# Nanobody edits against an Oscillatoria DUF4351 protein

This site asks a binder to cover greasy side chains while also satisfying the polar groups among them. The target is a DUF4351 domain-containing protein from Oscillatoria sp. FACHB-1406, and its largely helical surface mixes valine, leucine, isoleucine and phenylalanine with hydroxyls, amides and acids. All structures and binding outcomes here come from computation, not experiment.

Target sequence: MFESALLEVVETVETETEQSEVEKRLQEGQRKQRQEDILRILEVRFNEVPRQLRERIGAIEDLEVLGTLLIQAVTAQSLDVFESIFYN

Starting nanobody: QVQLVETGGGLVQAGGSLRLSCAASGRTSNIVLMAWFRQAPGTEREFVALIKLLGKTEYADSVKGRFVISRDNDKNMAYLQMNSLKSEDTAIYYCGATSLLTGTDWSPEERYNYWGQGTQVTVSS

Here is the predicted structure of the unmutated complex.
């Protein structure tokens, strides 16, 4: 009785840990894909992606921020306008 | 598409503090920039502060060092912490936002596509 309850708790903790690791890897993959998509769009539109900008985009981990930046990569009138998000 | 609602205004004595909140709802995932403006009777809306998607801020000279703008992207909120309030800070404070970067100068009110209804701040001596 106590052994069964302890085993169930241990299995639950292990399953939740495995699910947490899967969620982290999924988010990492989505993050990298969104970063690459942003950079690809900027290169197509503006023919260049400065190294500093590439590094700043590569440091962003927030998926919602990356999603918003993707929209701006498509809609910004110039690379200078897009880059203004990152400073001032 | 986006609705903005300001809260936190009120009456305060000079030297006091207030914190304004701006809640965004609707298609908020596209908001790249939020700002506070203010308008006293008989004047146009004047820029107070802005915060960009990645946390960069700009302030009007008249409020630098006294006001702090902040943003919580997860909650779609912007905040204005107003310290050391003066009678000349008395105004209706408006939250503005945009989903499209149209330039690099965001002090003109015409740059912003969404506006709240405003909240009154009254600073008494």
């Amino acid at each position: 009785m106590f052994e069964s309850a302890l085993l169930e708790v241990v299995e639950t903790v292990e399953t939740e840990t495995e699910q947490s690791e899967v969620e982290k890897r999924l988010q990492e993959g989505q993050r990298k894909q969104r970063q690459e998509d942003i950079l690809r769009i900027l290169e197509v539109r503006f023919n260049e992606v400065p190294r500093q900008l590439r590094e700043r985009i590569g440091a962003i981990e927030d998926l919602e921020v990356l999603g918003t930046l993707l929209i701006q990569a498509v809609t910004a009138q110039s690379l200078d306008v897009f880059e203004s998000i990152f400073y001032n | 598409q986006v609705q903005l609602v300001e809260t936190g205004g009120g009456l305060v004595q000079a030297g006091g503090s207030l914190r304004l909140s701006c809640a965004a709802s609707g298609r908020t995932s596209n908001i790249v920039l939020m700002a506070w403006f203010r308008q006293a009777p008989g004047t146009e809306r004047e820029f107070v502060a802005l915060i960009k998607l990645l946390g960069k801020t700009e302030y009007a000279d008249s409020v630098k060092g006294r006001f702090v703008i902040s943003r919580d992207n997860d909650k779609n909120m912007a905040y204005l912490q107003m310290n050391s309030l003066k009678s000349e800070d008395t105004a209706i404070y408006y939250c503005g936002a945009t989903s499209l970067l149209t330039g690099t100068d965001w002090s003109p009110e015409e740059r912003y596509n969404y506006w709240g209804q405003g909240t009154q701040v009254t600073v008494s001596s």

Numbering runs sequentially along each chain, without an antibody scheme. Each design edits the parent, meaning the best nanobody so far.

## Leu54Tyr and Ser99Asn

With Leu54Tyr and Ser99Asn, the design ranks far worse than the starting parent. Leu54 in CDR2 normally rests against target Ile60, Ile85 and Phe86, while the backbone of Ser99 in CDR3 hydrogen-bonds to target Gln72. Tyrosine may be too bulky for that patch, but no reliable complex emerges to show it.

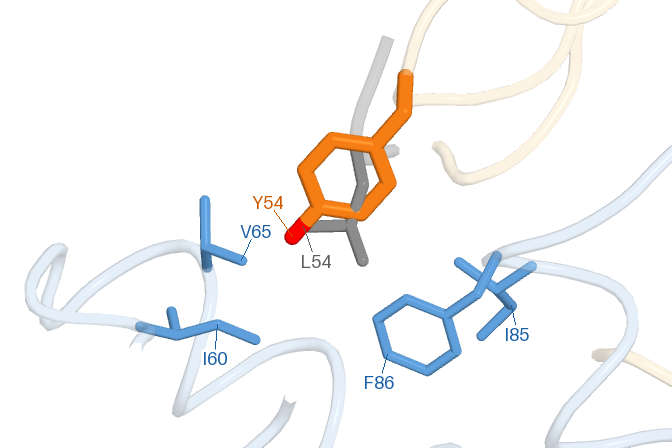
Leu54Tyr beside target Ile60, Val65, Ile85 and Phe86, with the old side chain gray, the new one orange and target residues blue. Each close-up shows one of several predicted models, with close polar atoms joined by dashes; only those that persist from model to model count as bonds in the text.

## Asn30Ile and Lys56Glu

Pairing Asn30Ile with Lys56Glu gives a design that ranks worse. In CDR1, residue 30 goes from packing against target Ile71 to grazing it. In CDR2, Glu56 hydrogen-bonds to target Asn88 but gives up lysine's contacts with Phe86 and Tyr87. CDR3 also loses its Thr75 contact and a hydrogen bond to Gln72, so the new bond apparently fails to compensate.

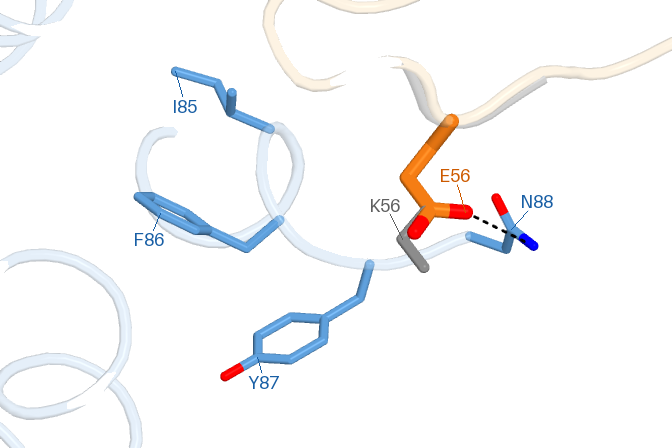
Lys56Glu near target Ile85, Phe86, Tyr87 and Asn88.

## Leu100Glu and Leu101Met

The CDR3 edits Leu100Glu and Leu101Met are predicted to bind far worse. The parent's leucines cover target Thr75, Gln72, Val81 and Ile85. Adding charge and flexibility may loosen that cover, though the new placement is too uncertain to read.

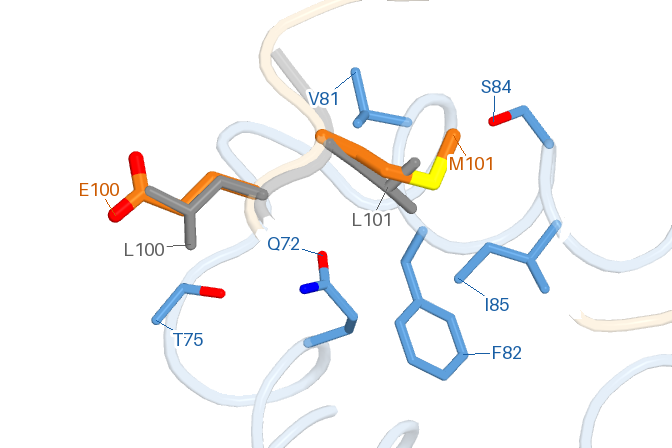
Leu100Glu and Leu101Met with target Gln72, Thr75, Val81, Phe82, Ser84 and Ile85.

## Asn30Lys and Leu53Gln

Asn30Lys plus Leu53Gln ranks far worse, with no dependable binding mode. Leu53 in CDR2 lies against target Val65, Thr68 and Leu69, a mostly nonpolar surface that plausibly offers an amide little. The long, charged Lys30 near target Ile71 could also contribute.

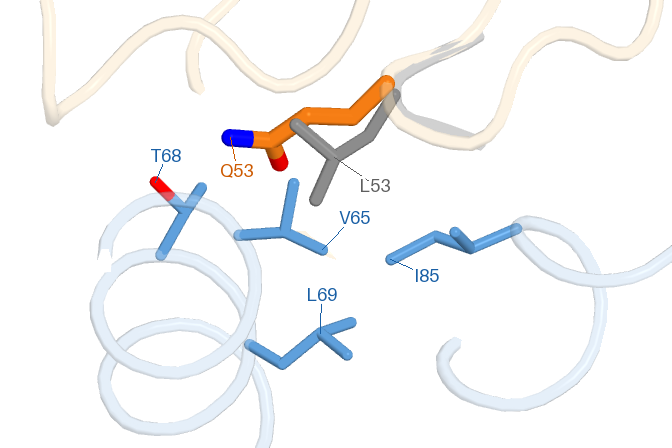
Leu53Gln, overlaid on the parent's pose, beside target Val65, Thr68, Leu69 and Ile85.

## Ser29Phe and Gly103Ser

Combining Ser29Phe and Gly103Ser, the nanobody is predicted to bind far worse. The backbone of Ser29 in CDR1 hydrogen-bonds to target Thr68, while Gly103 in CDR3 only brushes Val81 and Ser84. A large ring might displace CDR1, but the model is too uncertain to tell.

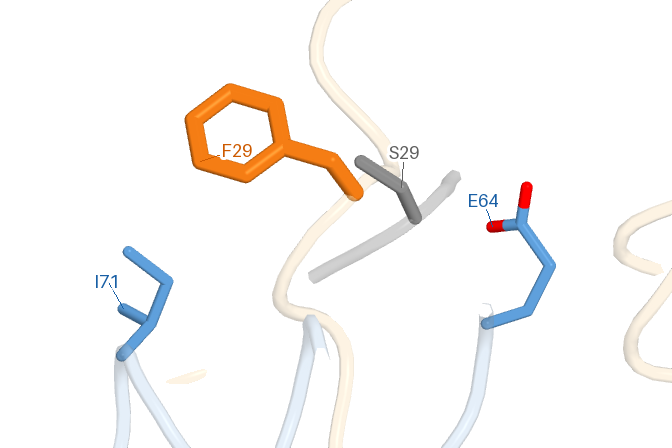
Ser29Phe near target Glu64 and Ile71.

## Ser29Phe and Leu53Asp

Ser29Phe alongside Leu53Asp ranks far worse and yields no credible complex. Both positions meet target Thr68 in the parent. Burying a carboxylate against target Val65 and Leu69 is probably costly, although Phe29 may share the blame.

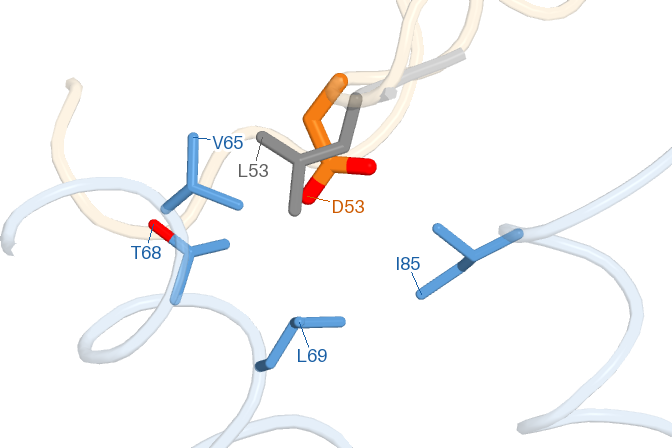
Leu53Asp, superimposed on the parent's pose, with target Val65, Thr68, Leu69 and Ile85.

## Leu54Phe and Thr104Phe

Introducing Leu54Phe and Thr104Phe makes the design rank worse. Phe54 keeps leucine's partners and adds target Val65 and Leu69, while Phe104 in CDR3 extends from target Val81 to Asp80 and Ser84. However, binder Leu53 loses Val65 and Leu69, and Lys56 loses Phe86. The ring at 54 seems to take over its neighbours' contacts.

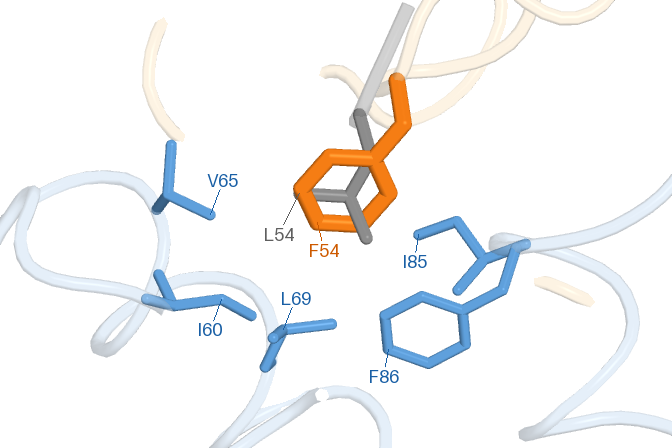
Leu54Phe among target Ile60, Val65, Leu69, Ile85 and Phe86.

## Leu53Ile and Gly103Ser

The Leu53Ile and Gly103Ser design is predicted to bind worse. Ile53 retains target Val65 and Thr68 but misses Leu69, and Ser103 only skims Val81. These small differences do not clearly explain the drop.

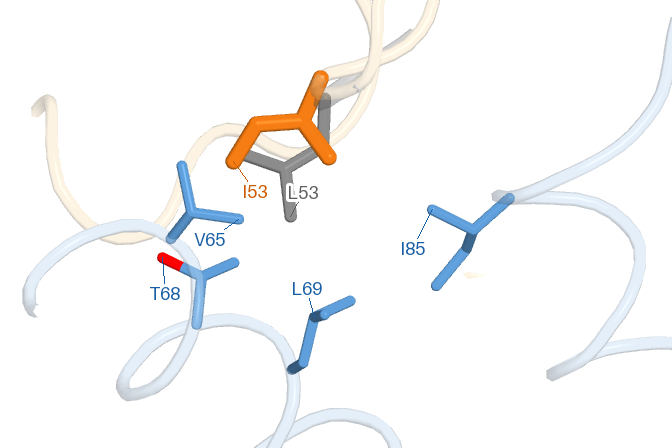
Leu53Ile beside target Val65, Thr68, Leu69 and Ile85.

## Ser29Asn and Glu58Thr

With Ser29Asn and Glu58Thr, the ranking is far worse and the placement unreliable. Glu58 in CDR2 hardly reaches target Asn88, whereas Ser29 bonds to Thr68. As with phenylalanine, a larger residue at 29 may disturb the loop that presents this backbone bond.

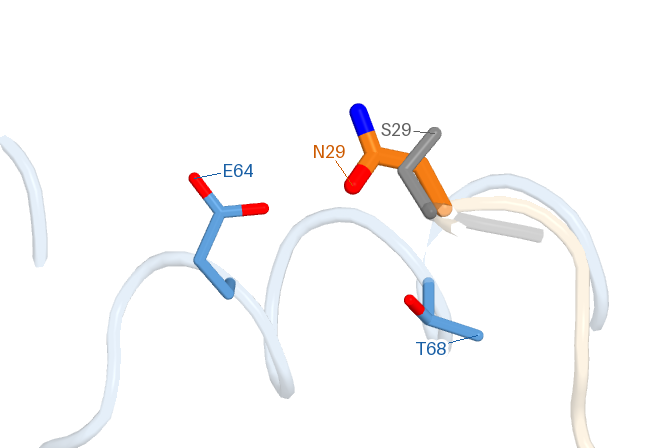
Ser29Asn, overlaid on the parent's pose, near target Glu64 and Thr68.

## Lys56Gln and Thr102Tyr

Lys56Gln together with Thr102Tyr is predicted to bind far worse, without a trustworthy arrangement. Glutamine offers less hydrocarbon than lysine to lay along target Phe86 and Tyr87, which may matter. Tyrosine also adds bulk where CDR3 merely grazes target Gln77.

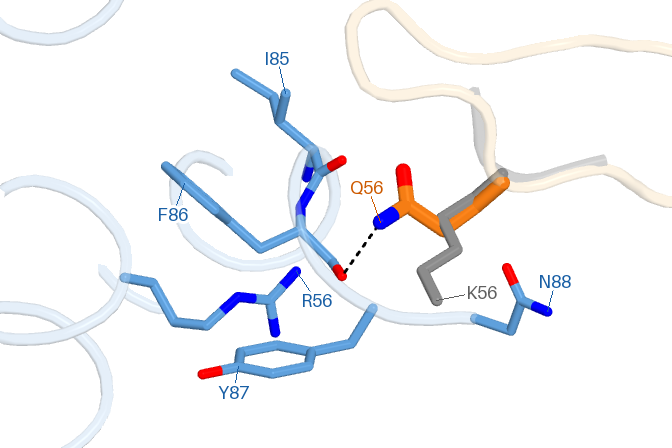
Lys56Gln with target Arg56, Ile85, Phe86, Tyr87 and Asn88.

## Leu54Pro and Ser99Asp

The pair Leu54Pro and Ser99Asp ranks far worse, and its docking is unresolved. Proline restricts the backbone and probably cannot reach across target Ile60, Ile85 and Phe86 as leucine does. Aspartate adds charge beside the backbone bond to target Gln72.

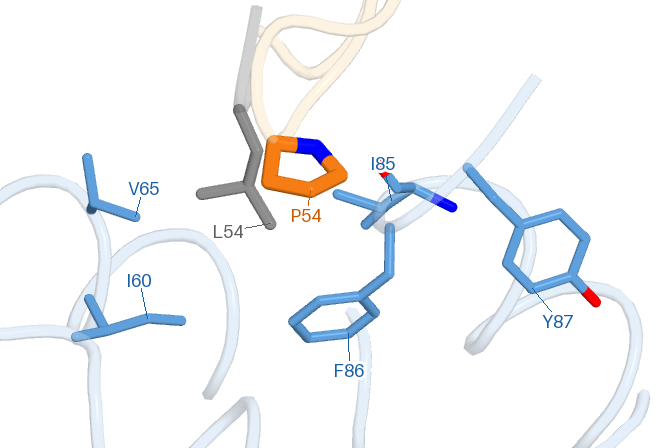
Leu54Pro, superimposed on the parent's pose, with target Ile60, Val65, Ile85, Phe86 and Tyr87.

## Leu54Ile and Leu100Thr

Leu54Ile with Leu100Thr is predicted to bind far worse, leaving no interpretable interface. Isoleucine preserves hydrophobicity but branches nearer the backbone, perhaps fitting the target's Ile85 and Phe86 poorly. Threonine offers less nonpolar surface to target Thr75.

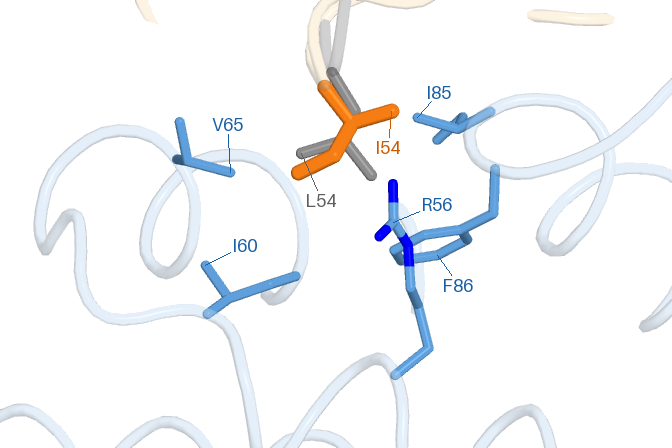
Leu54Ile with target Arg56, Ile60, Val65, Ile85 and Phe86.

## Leu53Arg and Thr57Lys

Two CDR2 edits, Leu53Arg and Thr57Lys, rank far worse together. Thr57 only brushes target Asn88, while Leu53 covers Val65 and Leu69. No convincing complex forms in the model, consistent with that patch disfavoring charge of either sign.

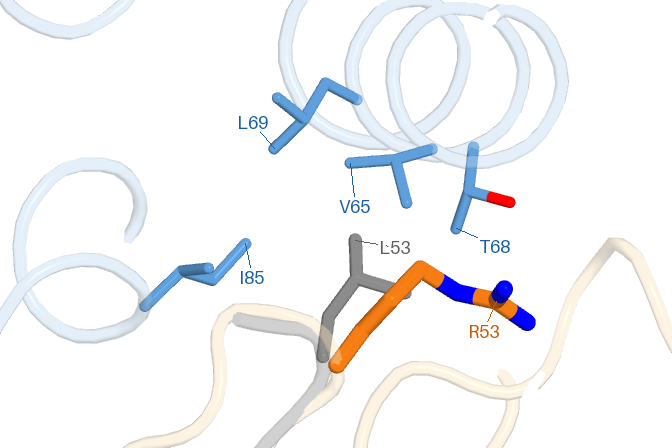
Leu53Arg, overlaid on the parent's pose, beside target Val65, Thr68, Leu69 and Ile85.

## Leu54Ile and Thr104Gly

When Leu54Ile accompanies Thr104Gly, the design ranks far worse and has no settled position. Glycine removes the side chain touching target Val81. Ile54 is again suspect, though it is never tested alone.

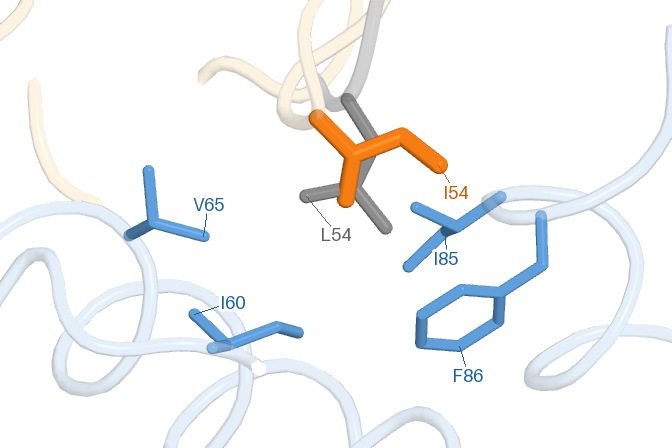
Leu54Ile near target Ile60, Val65, Ile85 and Phe86.

## Lys56Ile and Ser99Gln

With Lys56Ile and Ser99Gln, the design ranks better and becomes the parent. Ile56 keeps lysine's contacts with target Phe86, Tyr87 and Asn88, and Gln99 keeps the backbone bond to Gln72. Binder Thr104 additionally reaches target Ser84. An uncharged hydrocarbon plausibly suits the aromatic residues, but the two edits' contributions cannot be separated.

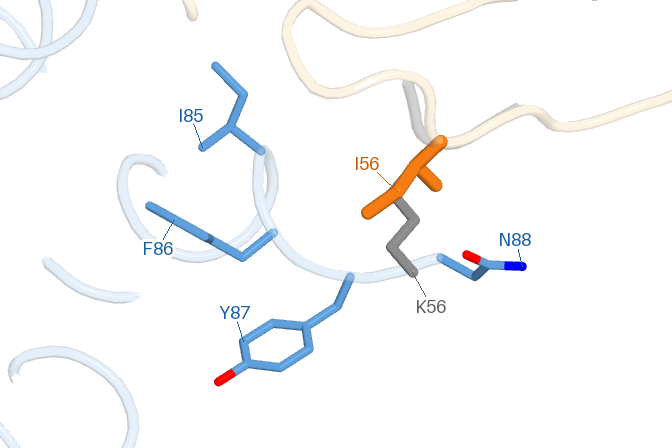
Lys56Ile beside target Ile85, Phe86, Tyr87 and Asn88.

## Asn30Gly and Leu53Val

Adding Asn30Gly and Leu53Val, the nanobody is predicted to bind better than its new parent, and both edits are kept. Gly30 gives up target Ile71 and only skims Thr68 and Gln72. Val53 retains Thr68 but releases Val65, Leu69 and Ile85, while binder Leu54 picks up Val65. Thr104 loses target Ser84, and framework Asp74 again lies near the like-charged target Asp62. Smaller residues may let the loops settle more comfortably, but the contacts alone do not explain the gain.

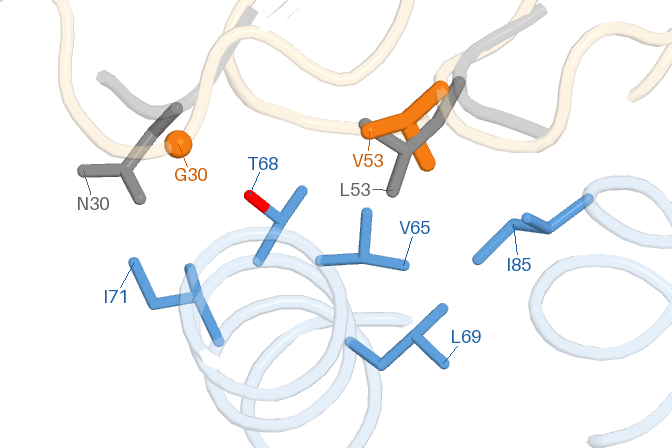
Asn30Gly and Leu53Val with target Val65, Thr68, Leu69, Ile71 and Ile85.

## What the target favors

The best design carries Asn30Gly, Leu53Val, Lys56Ile and Ser99Gln. It ranks far better than the start, with moderate confidence in its modelled interface.

Final nanobody: QVQLVETGGGLVQAGGSLRLSCAASGRTSGIVLMAWFRQAPGTEREFVALIKVLGITEYADSVKGRFVISRDNDKNMAYLQMNSLKSEDTAIYYCGATQLLTGTDWSPEERYNYWGQGTQVTVSS

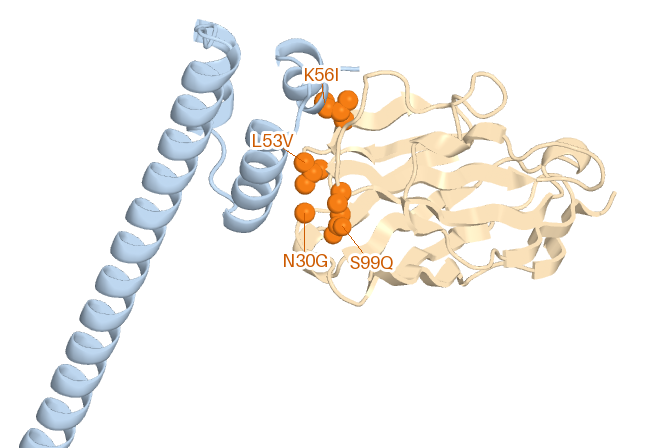
The final complex, with the target pale blue, the binder pale orange and side chains that differ from the start as orange spheres.

The predictions favor an aliphatic CDR2: valine at 53 against target Thr68, leucine at 54 across Ile60, Val65, Ile85 and Phe86, and isoleucine at 56 along Phe86, Tyr87 and Asn88. Binder Val32, Leu100, Leu101 and Thr104 extend the cover over target Gln72, Thr75, Val81 and Ile85.

Polar anchoring relies on backbone groups. Binder Lys52 bonds to the target backbone at Ser84 and Tyr87, while the binder's backbone bonds to Asn88 from Thr57, and to Gln72 from Gln99 and Leu101.

Because edits come in pairs, single-position preferences remain inferences. The predictions favor small residues at binder positions 29 and 30 and keeping the leucines at 54, 100 and 101. They disfavor polar or charged residues at 53, glutamate or glutamine at 56, and asparagine or aspartate at 99. Shape appears to matter as much as hydrophobicity, since designs with isoleucine at 53 or 54, or an aromatic ring at 54, all rank worse.